Side-chain replacements in an antibody Fv against a bacterial acylphosphatase

The target is a bacterial acylphosphatase, with the sequence: MSAERLRRVHGVVHGFVQGVGFRAYARRQAATCGVSGWVRNRADGAVEFCAEGSVTAVEEYLTAMRRGPGYSEVEQVAVLKDEFIELPSGNGFEIRF

The starting Fv, with its heavy (HC) and light (LC) chains each numbered sequentially, is: VH: QVQLQQSDAELVKPGASVKISCKASGYTFTDRHMHWVKQKPEQGLEWIGYIYPGDDDTKYNEKFKGKATLTADKSSSTAYMQLNSLTSEDSAVYFCKMRAFGYWGQGTTLTVSS VL: DIVMTQSQKFMSTSLGNRVSVTCKASQNVNGGVAWFQQKPGQSPKTLIYSNSNRRSGVPDRFTGSGSGTDFTLTINNVQSEDLAEYFCQQSYQGPLTFGGGTKLEIK

Folding the sequences together gives this model.
Amino acid sequence: MSAERLRRVHGVVHGFVQGVGFRAYARRQAATCGVSGWVRNRADGAVEFCAEGSVTAVEEYLTAMRRGPGYSEVEQVAVLKDEFIELPSGNGFEIRF
Amino acid sequence: QVQLQQSDAELVKPGASVKISCKASGYTFTDRHMHWVKQKPEQGLEWIGYIYPGDDDTKYNEKFKGKATLTADKSSSTAYMQLNSLTSEDSAVYFCKMRAFGYWGQGTTLTVSS
Amino acid sequence: DIVMTQSQKFMSTSLGNRVSVTCKASQNVNGGVAWFQQKPGQSPKTLIYSNSNRRSGVPDRFTGSGSGTDFTLTINNVQSEDLAEYFCQQSYQGPLTFGGGTKLEIK
């Protein structure tokens, strides 16, 4: 693409992913990759996230979510929604509770 | 099915070095962290560190910096731990394990004896 | 470093009883606790992760509970095969640390 399109992904990380520093890792990776969005723990033990940015930035972020911090065990990253967008919905990356 | 096969028991003299291997199968070796754990006879467990074979990223328990070196060979799907300047305090069973809770190797007994 | 303390090194019980193995963290670990079983002569085996999630294949008579700094592995209806040493571990913050272990005897 001559101008890189914006992308938004809504996903869920399954595995041993709560209580292992996952949300802090997710925020650090968002800064490294250049994505905005949010991350939160779900009641079922999964970690849910939303990430938006350039196509390349979002792809790098998804790779980071599949890896997880070294103390985690990521079994799956389920992508619930993956779309191109025209304008970002916000900036920054937050941990939601 | 995931298997972690460790190298055989070692008997070595103080001051020597040893390299313990952990051959992985049943999963993509480069996609998972490999951890190493020490268990002394009649004592608890100590975490040594991990390596991510995909990019050789390592993290060490400060207690083991300078003692242990973690490496990985992607072509053979084998993780290694080298222990240097051995003393009797290094006599223990050493485990590799994949992920924080997942799969454990069978253990490698190291005896450091004069 | 986060210290994980299992204050009881030995516990003795009878078949069919309920036993609780406790573990105290030196600071809040946000439920990042795992429990391992190690039978004599064997490698450790994971029972519980993320405080209360049972690993596949682990009998439901093993349960994990607790929050903050205080964590418990409860074994209901103790069986003869439960003769083992039990360890807690925190995975919240490096270095990963283990409790000192609790040996369960069955009489």
């Amino acid at each position: 693409m001559s101008a890189e399109r914006l992308r938004r992904v809504h996903g869920v990380v399954h595995g041993f992913v709560q209580g292992v520093g996952f949300r802090a890792y997710a925020r650090r990776q968002a800064a490294t990759c250049g994505v905005s969005g949010w991350v939160r723990n779900r009641a079922d033990g999964a970690v849910e996230f939303c990430a938006e940015g350039s196509v390349t930035a979002v792809e790098e972020y998804l790779t980071a979510m599949r890896r997880g911090p070294g103390y985690s065990e990521v079994e799956q990253v389920a992508v619930l929604k993956d779309e191109f967008i025209e304008l970002p919905s916000g900036n920054g990356f937050e941990i939601r509770f | 099915q995931v298997q972690l096969q460790q190298s055989d028991a070692e008997l070595v003299k103080p001051g020597a070095s040893v390299k313990i291997s952990c051959k992985a199968s049943g999963y993509t070796f480069t996609d998972r962290h490999m951890h190493w754990v020490k268990q002394k006879p009649e004592q608890g467990l100590e975490w040594i560190g991990y390596i991510y074979p995909g990019d050789d990223d390592t993290k060490y328990n400060e207690k083991f910096k300078g003692k242990a070196t973690l490496t990985a060979d992607k072509s053979s799907s084998t993780a290694y731990m080298q222990l240097n300047s051995l003393t009797s305090e290094d006599s223990a069973v050493y485990f590799c394990k994949m992920r924080a809770f997942g799969y454990w190797g069978q253990g490698t007994t190291l005896t450091v004896s004069s | 470093d986060i210290v994980m303390t299992q204050s009881q090194k030995f516990m003795s019980t009878s078949l069919g009883n309920r036993v609780s193995v406790t573990c105290k963290a030196s600071q809040n670990v946000n439920g990042g606790v795992a429990w391992f079983q190690q039978k004599p002569g064997q490698s450790p085996k994971t029972l519980i992760y993320s405080n209360s999630n049972r690993r596949s294949g682990v009998p439901d008579r093993f349960t994990g509970s607790g929050s903050g700094t205080d964590f418990t592995l409860t074994i209901n209806n103790v069986q003869s095969e439960d003769l083992a040493e039990y360890f807690c571990q925190q995975s919240y913050q490096g270095p990963l640390t283990f409790g000192g272990g609790t040996k369960l005897e069955i009489k």

All structures and effects on binding described here are computed predictions, not measurements.

The first design combines HC Tyr52His and Asp55Lys with LC Gly32Phe and Tyr49Gly, and scores far below the starting Fv, our initial reference. No reliable complex emerges, so only the old contacts can guide us. In CDR-H2, Tyr52 packs against target Arg67 and Asp55 forms a salt bridge with it, which lysine would turn into repulsion. On the LC, glycine would remove the framework ring that rests on target Phe16.

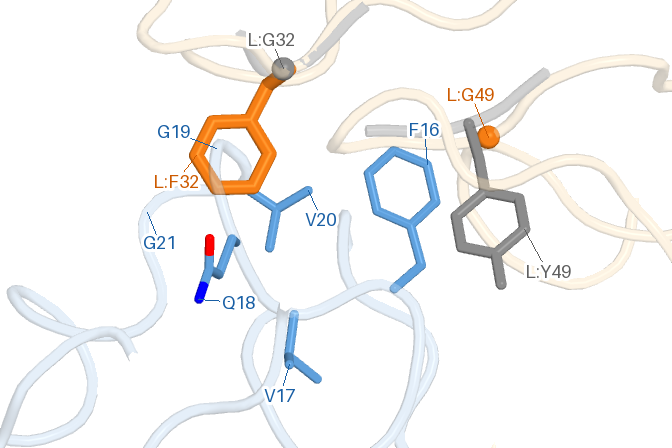
LC Gly32Phe and Tyr49Gly overlaid on the reference pose near target Phe16 to Gly21, with old side chains gray, new ones orange and target residues blue. Dashes in these pictures mark polar contacts in a single prediction; the text follows the consensus of the predictions, so the two can differ.

HC His33Asn with Tyr52Arg is predicted to be strongly deleterious and yields no dependable binding mode. In the reference, His33 of CDR-H1 lies against target Gly70. Asparagine offers less flat surface there, while arginine at 52 would bring a positive charge up to target Arg67.

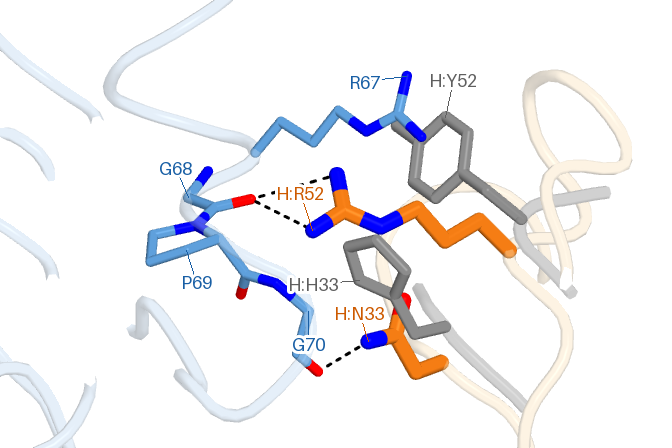
HC His33Asn and Tyr52Arg with target Arg67 to Gly70.

Pairing HC Tyr52Arg with HC Phe101Leu also scores far below the reference, again without a credible complex. Leucine removes the CDR-H3 ring that contacts target Phe16 and Glu73. Repulsion between HC Arg52 and target Arg67 could explain both this design and the previous one, although the arginine is never tested alone.

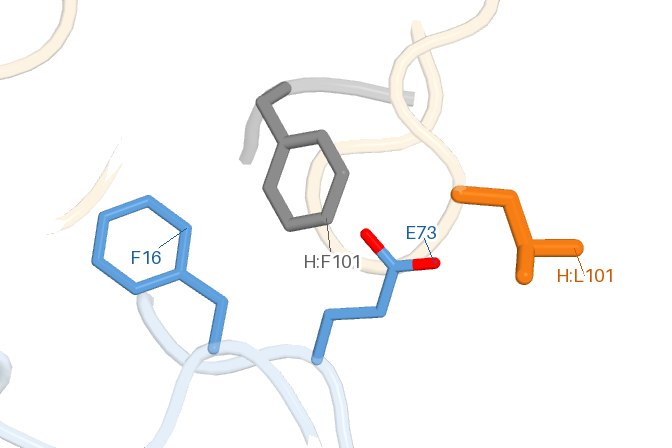
HC Phe101Leu overlaid on the reference pose beside target Phe16 and Glu73.

HC Arg99Gln with LC Asn53Gln is predicted to boost binding. Position 99, in CDR-H3, gives up its salt bridge to target Glu73 but still packs against that residue. In CDR-L2, where Asn53 has no consistent contact, the longer glutamine reaches the backbone of target Asp44 and forms a hydrogen bond. The salt bridge thus appears dispensable, and this design becomes the reference.

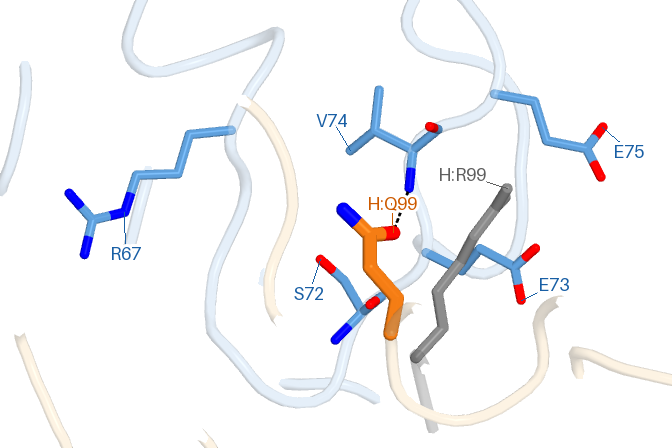
HC Arg99Gln with target Arg67 and Ser72 to Glu75.

LC Ser50Ala with Leu96Met is expected to hurt binding. Ser50 of CDR-L2 sits against target Phe16, and alanine, lacking the hydroxyl, loses that contact. Methionine in CDR-L3 packs on target Tyr71 as leucine does, though its flexibility may make it a poorer support. Neither replacement is kept.

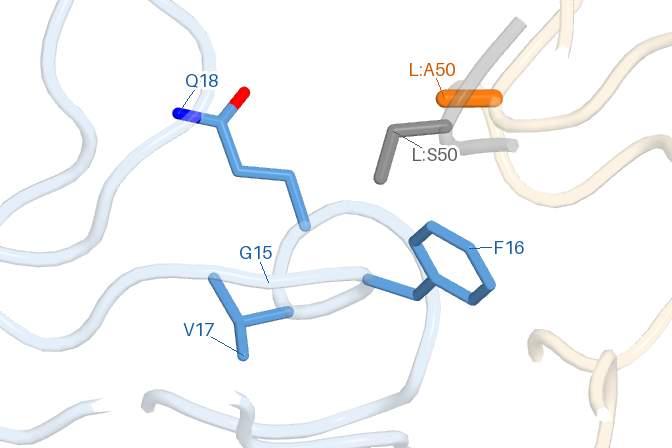
LC Ser50Ala beside target Gly15 to Gln18.

The design carrying HC Tyr52Asn and Asp55Pro scores below the reference. Asn52 still packs on target Arg67 and adds a hydrogen bond to it, while HC Thr30 and Arg32 gain hydrogen bonds to target Arg67 and Arg66, respectively. However, proline cannot form the salt bridge to Arg67, the one from HC Asp57 also disappears, and LC Ser50 leaves target Phe16. The new hydrogen bonds apparently do not make up for two lost charge pairs.

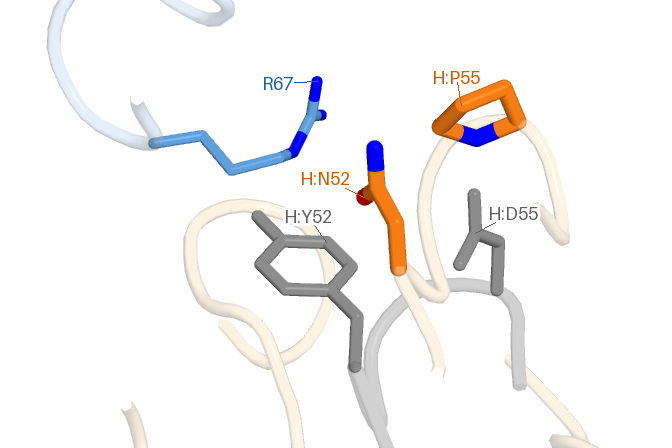
HC Tyr52Asn and Asp55Pro around target Arg67.

LC Gly32Leu with Ser50Tyr is predicted to destabilize the complex severely, leaving no well-defined pose. In the reference, Gly32 of CDR-L1 grazes target Phe16, Gln18 and Gly19, and Ser50 also adjoins Phe16. Two bulky side chains here probably take up space that the target needs.

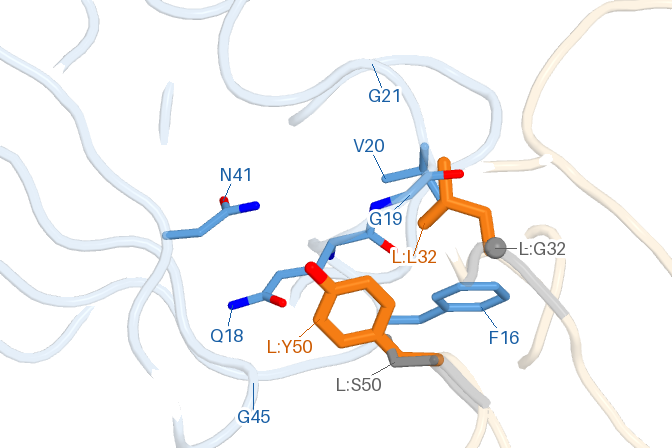
LC Gly32Leu and Ser50Tyr overlaid on the reference pose near target Phe16 and Gln18 to Gly21.

LC Asn30Ser, Tyr49Leu, Ser50Asp and Leu96Arg together are predicted to diminish binding sharply, and the Fv finds no convincing placement. Asn30 of CDR-L1 only brushes target Gly19, so the other three are likelier causes. Leucine removes the ring covering target Gly15 and Phe16, while aspartate and arginine put charges beside target Phe16 and Tyr71, where shedding water would be costly.

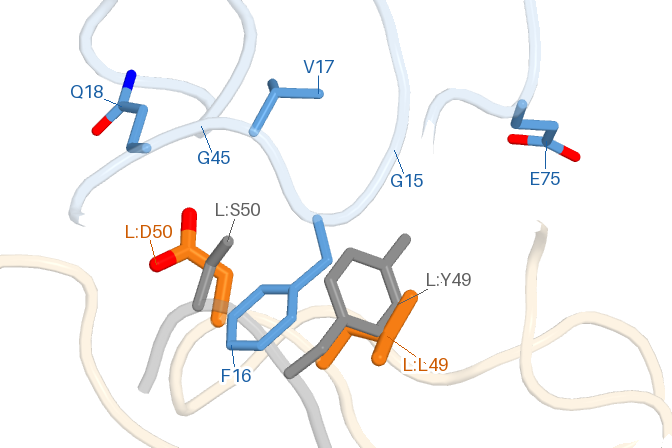
LC Tyr49Leu and Ser50Asp with target Gly15 to Gln18, Gly45 and Glu75.

The next design combines HC Tyr52Phe and Phe101Met with LC Gly31Asn and Tyr92Ser, and is predicted to be beneficial. Phe52 maintains the packing on target Arg67 without a hydroxyl. In CDR-L1, Asn31 turns a glancing contact with target Gln18 into packing and a hydrogen bond, a plausible source of the gain. Position 101 loses its backbone hydrogen bond to target Glu73, LC Ser50 loosens from target Phe16, and position 92 in CDR-L3 remains peripheral. All four replacements pass into the reference.

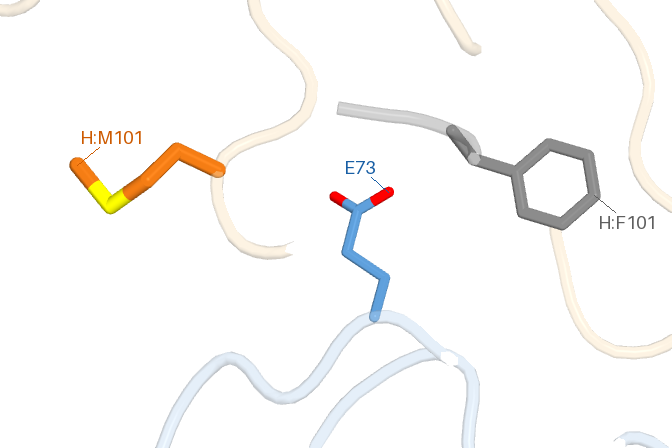
HC Phe101Met beside target Glu73, with the old binder overlaid on the new pose.

HC Phe52Trp with LC Gly32His, Val33Arg and Ser50Gly scores far below this reference. Trp52 still meets target Arg67, Arg33 has no stable contact, and Gly50 just grazes target Phe16. LC His32 packs on target Phe16 and Val20 and bonds to the Gln18 backbone, but the pose shifts. Hydrogen bonds from HC His35 to target Gly70, HC Gly102 to Glu73 and LC Asn31 to Gln18 are lost, although HC His33 gains one to Gly70. Filling the space at LC 32 may push the partners out of register.

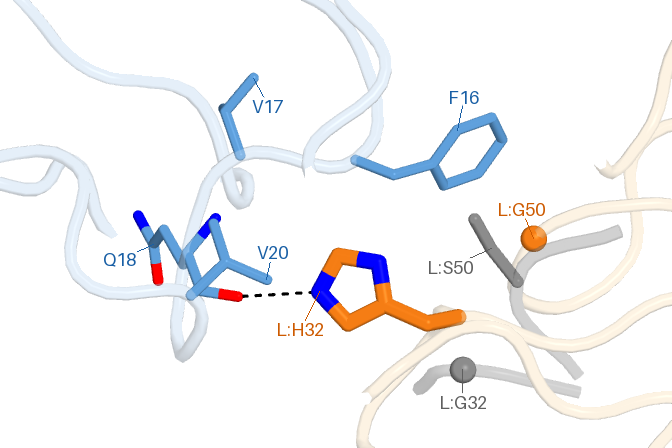
LC Gly32His and Ser50Gly near target Phe16 to Gln18 and Val20, with the old binder overlaid on the new pose.

LC Asn31Phe with Gly94Leu is expected to hurt binding considerably. Phenylalanine packs on target Gln18 but cannot hydrogen-bond to it. Leu94 in CDR-L3 makes fuller contact with target Tyr71 than glycine does, yet HC Trp47, Tyr50 and Lys59 all lose theirs. The leucine seems to intrude on a site that already fits this ring.

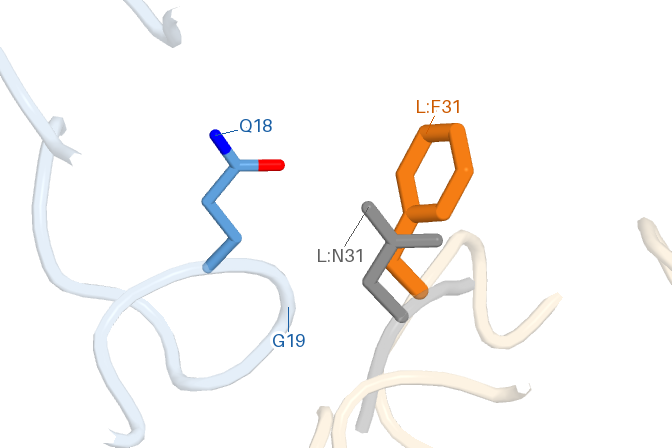
LC Asn31Phe with target Gln18 and Gly19.

HC Tyr50Phe and Asp57Tyr, combined with LC Tyr49Met and Ser91Gly, are predicted to be highly deleterious, and no reliable complex forms. In CDR-H2, Tyr50 normally covers target Gly70 and Tyr71, and Asp57 pairs with target Arg67. LC Tyr49 and Ser91 both contact target Phe16. Losing a salt bridge while thinning the surroundings of Phe16 could account for the result.

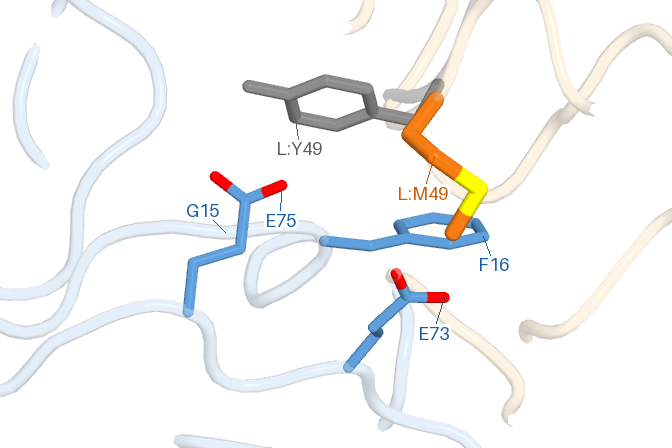
LC Tyr49Met overlaid on the reference pose near target Gly15, Phe16, Glu73 and Glu75.

LC Asn30Gly with Ser91Ala is predicted to stabilize the complex. Glycine gives up a marginal contact with target Gly19. Alanine in CDR-L3 keeps the packing on target Phe16, and its nonpolar methyl may suit the ring better than serine does. HC Met98 now packs on target Glu73 and the HC Gln99 backbone bonds to it, suggesting a slight resettling of the interface. This design takes over as the reference.

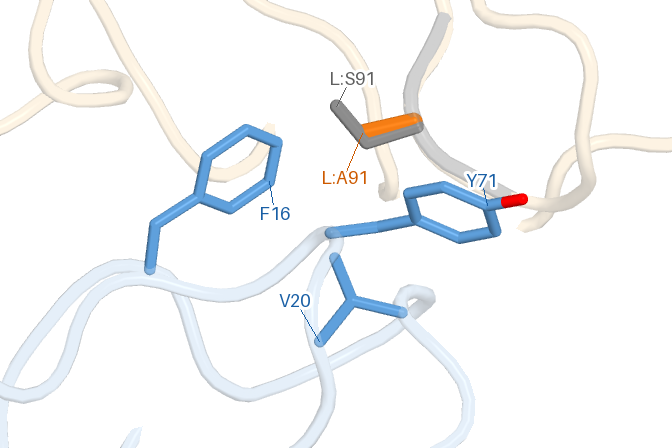
LC Ser91Ala among target Phe16, Val20 and Tyr71.

LC Tyr49Glu with Leu96Phe is predicted to diminish binding greatly. Glu49 still touches target Phe16 but loses Gly15 and brings a negative charge close to target Glu73 and Glu75. Phe96 packs on target Tyr71, while HC Trp47 and Gln99 lose their contacts with that residue and HC Met98 leaves Glu73. Repulsion and crowding probably outweigh a new salt bridge from LC Arg55 to target Glu75.

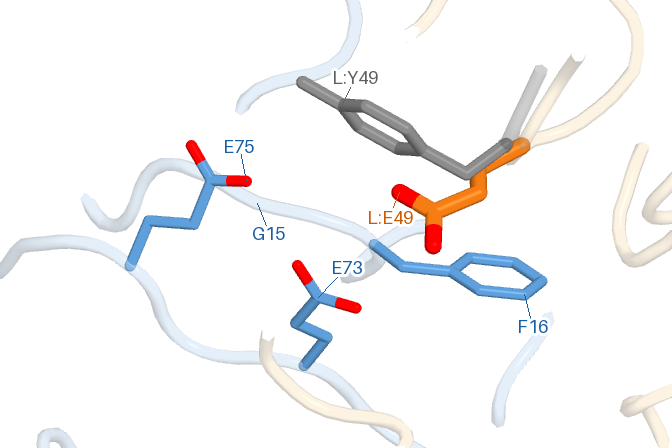
LC Tyr49Glu with target Gly15, Phe16, Glu73 and Glu75.

HC His33Leu with LC Gly32Tyr scores far below the reference and gives no trustworthy pose. Branched leucine replaces the flat ring against target Gly70, and tyrosine adds bulk beside target Phe16, Gln18 and Gly19. Both repeat a pattern, as every design that alters either position fares much worse.

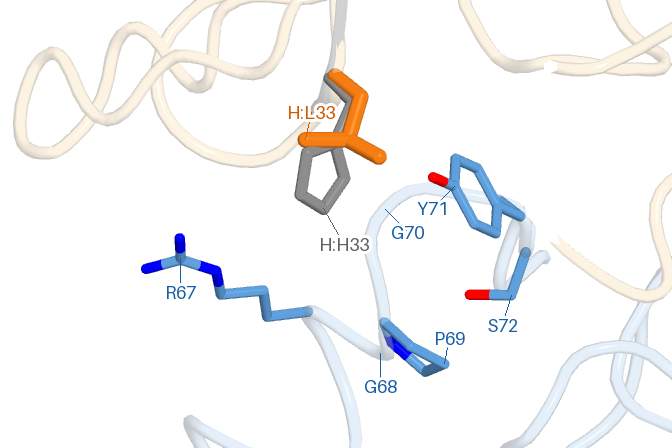
HC His33Leu overlaid on the reference pose along target Arg67 to Ser72.

The best design is therefore the reference completed by LC Asn30Gly and Ser91Ala. It also carries HC Tyr52Phe, Arg99Gln and Phe101Met and LC Gly31Asn, Asn53Gln and Tyr92Ser. It scores far above the starting Fv and has a confidently predicted interface.

Its sequence is: VH: QVQLQQSDAELVKPGASVKISCKASGYTFTDRHMHWVKQKPEQGLEWIGYIFPGDDDTKYNEKFKGKATLTADKSSSTAYMQLNSLTSEDSAVYFCKMQAMGYWGQGTTLTVSS VL: DIVMTQSQKFMSTSLGNRVSVTCKASQNVGNGVAWFQQKPGQSPKTLIYSNSQRRSGVPDRFTGSGSGTDFTLTINNVQSEDLAEYFCQQASQGPLTFGGGTKLEIK

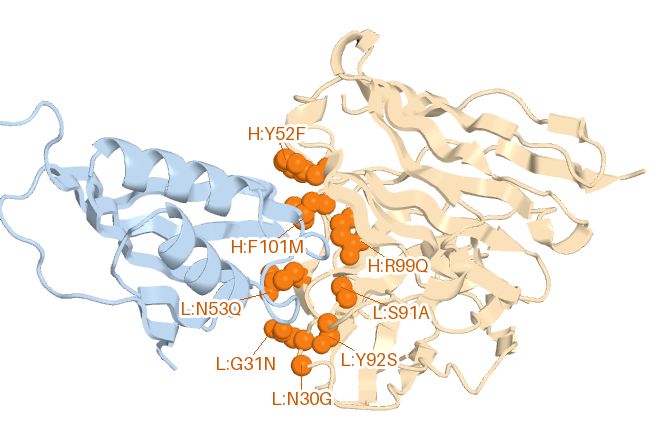
The final complex, with the target pale blue, the binder pale orange and side chains that differ from the start as orange spheres.

Because the replacements come in groups, individual preferences remain inferences. At target Arg67, the predictions favor two carboxylates, HC Asp55 and Asp57, with phenylalanine or tyrosine at HC 52 and no added positive charge. Target Gly70 and Tyr71 are best served by the existing HC His33, His35, Trp47 and Tyr50 and LC Leu96, with LC 94 left as glycine. Target Glu73 accepts neutral packing and backbone hydrogen bonds from HC 98 to 101, along with a salt bridge from HC Arg32, while a nearby acid is disfavored.

Around target Phe16, the predictions favor the ring of LC Tyr49 and small neighbors: HC Ala100 and LC Gly32, Ser50 and Ala91. Target Gln18 suits a hydrogen-bonding partner such as LC Asn31. Bulk at LC 32 or 94 is best avoided, since the contacts it adds come with the loss of established ones.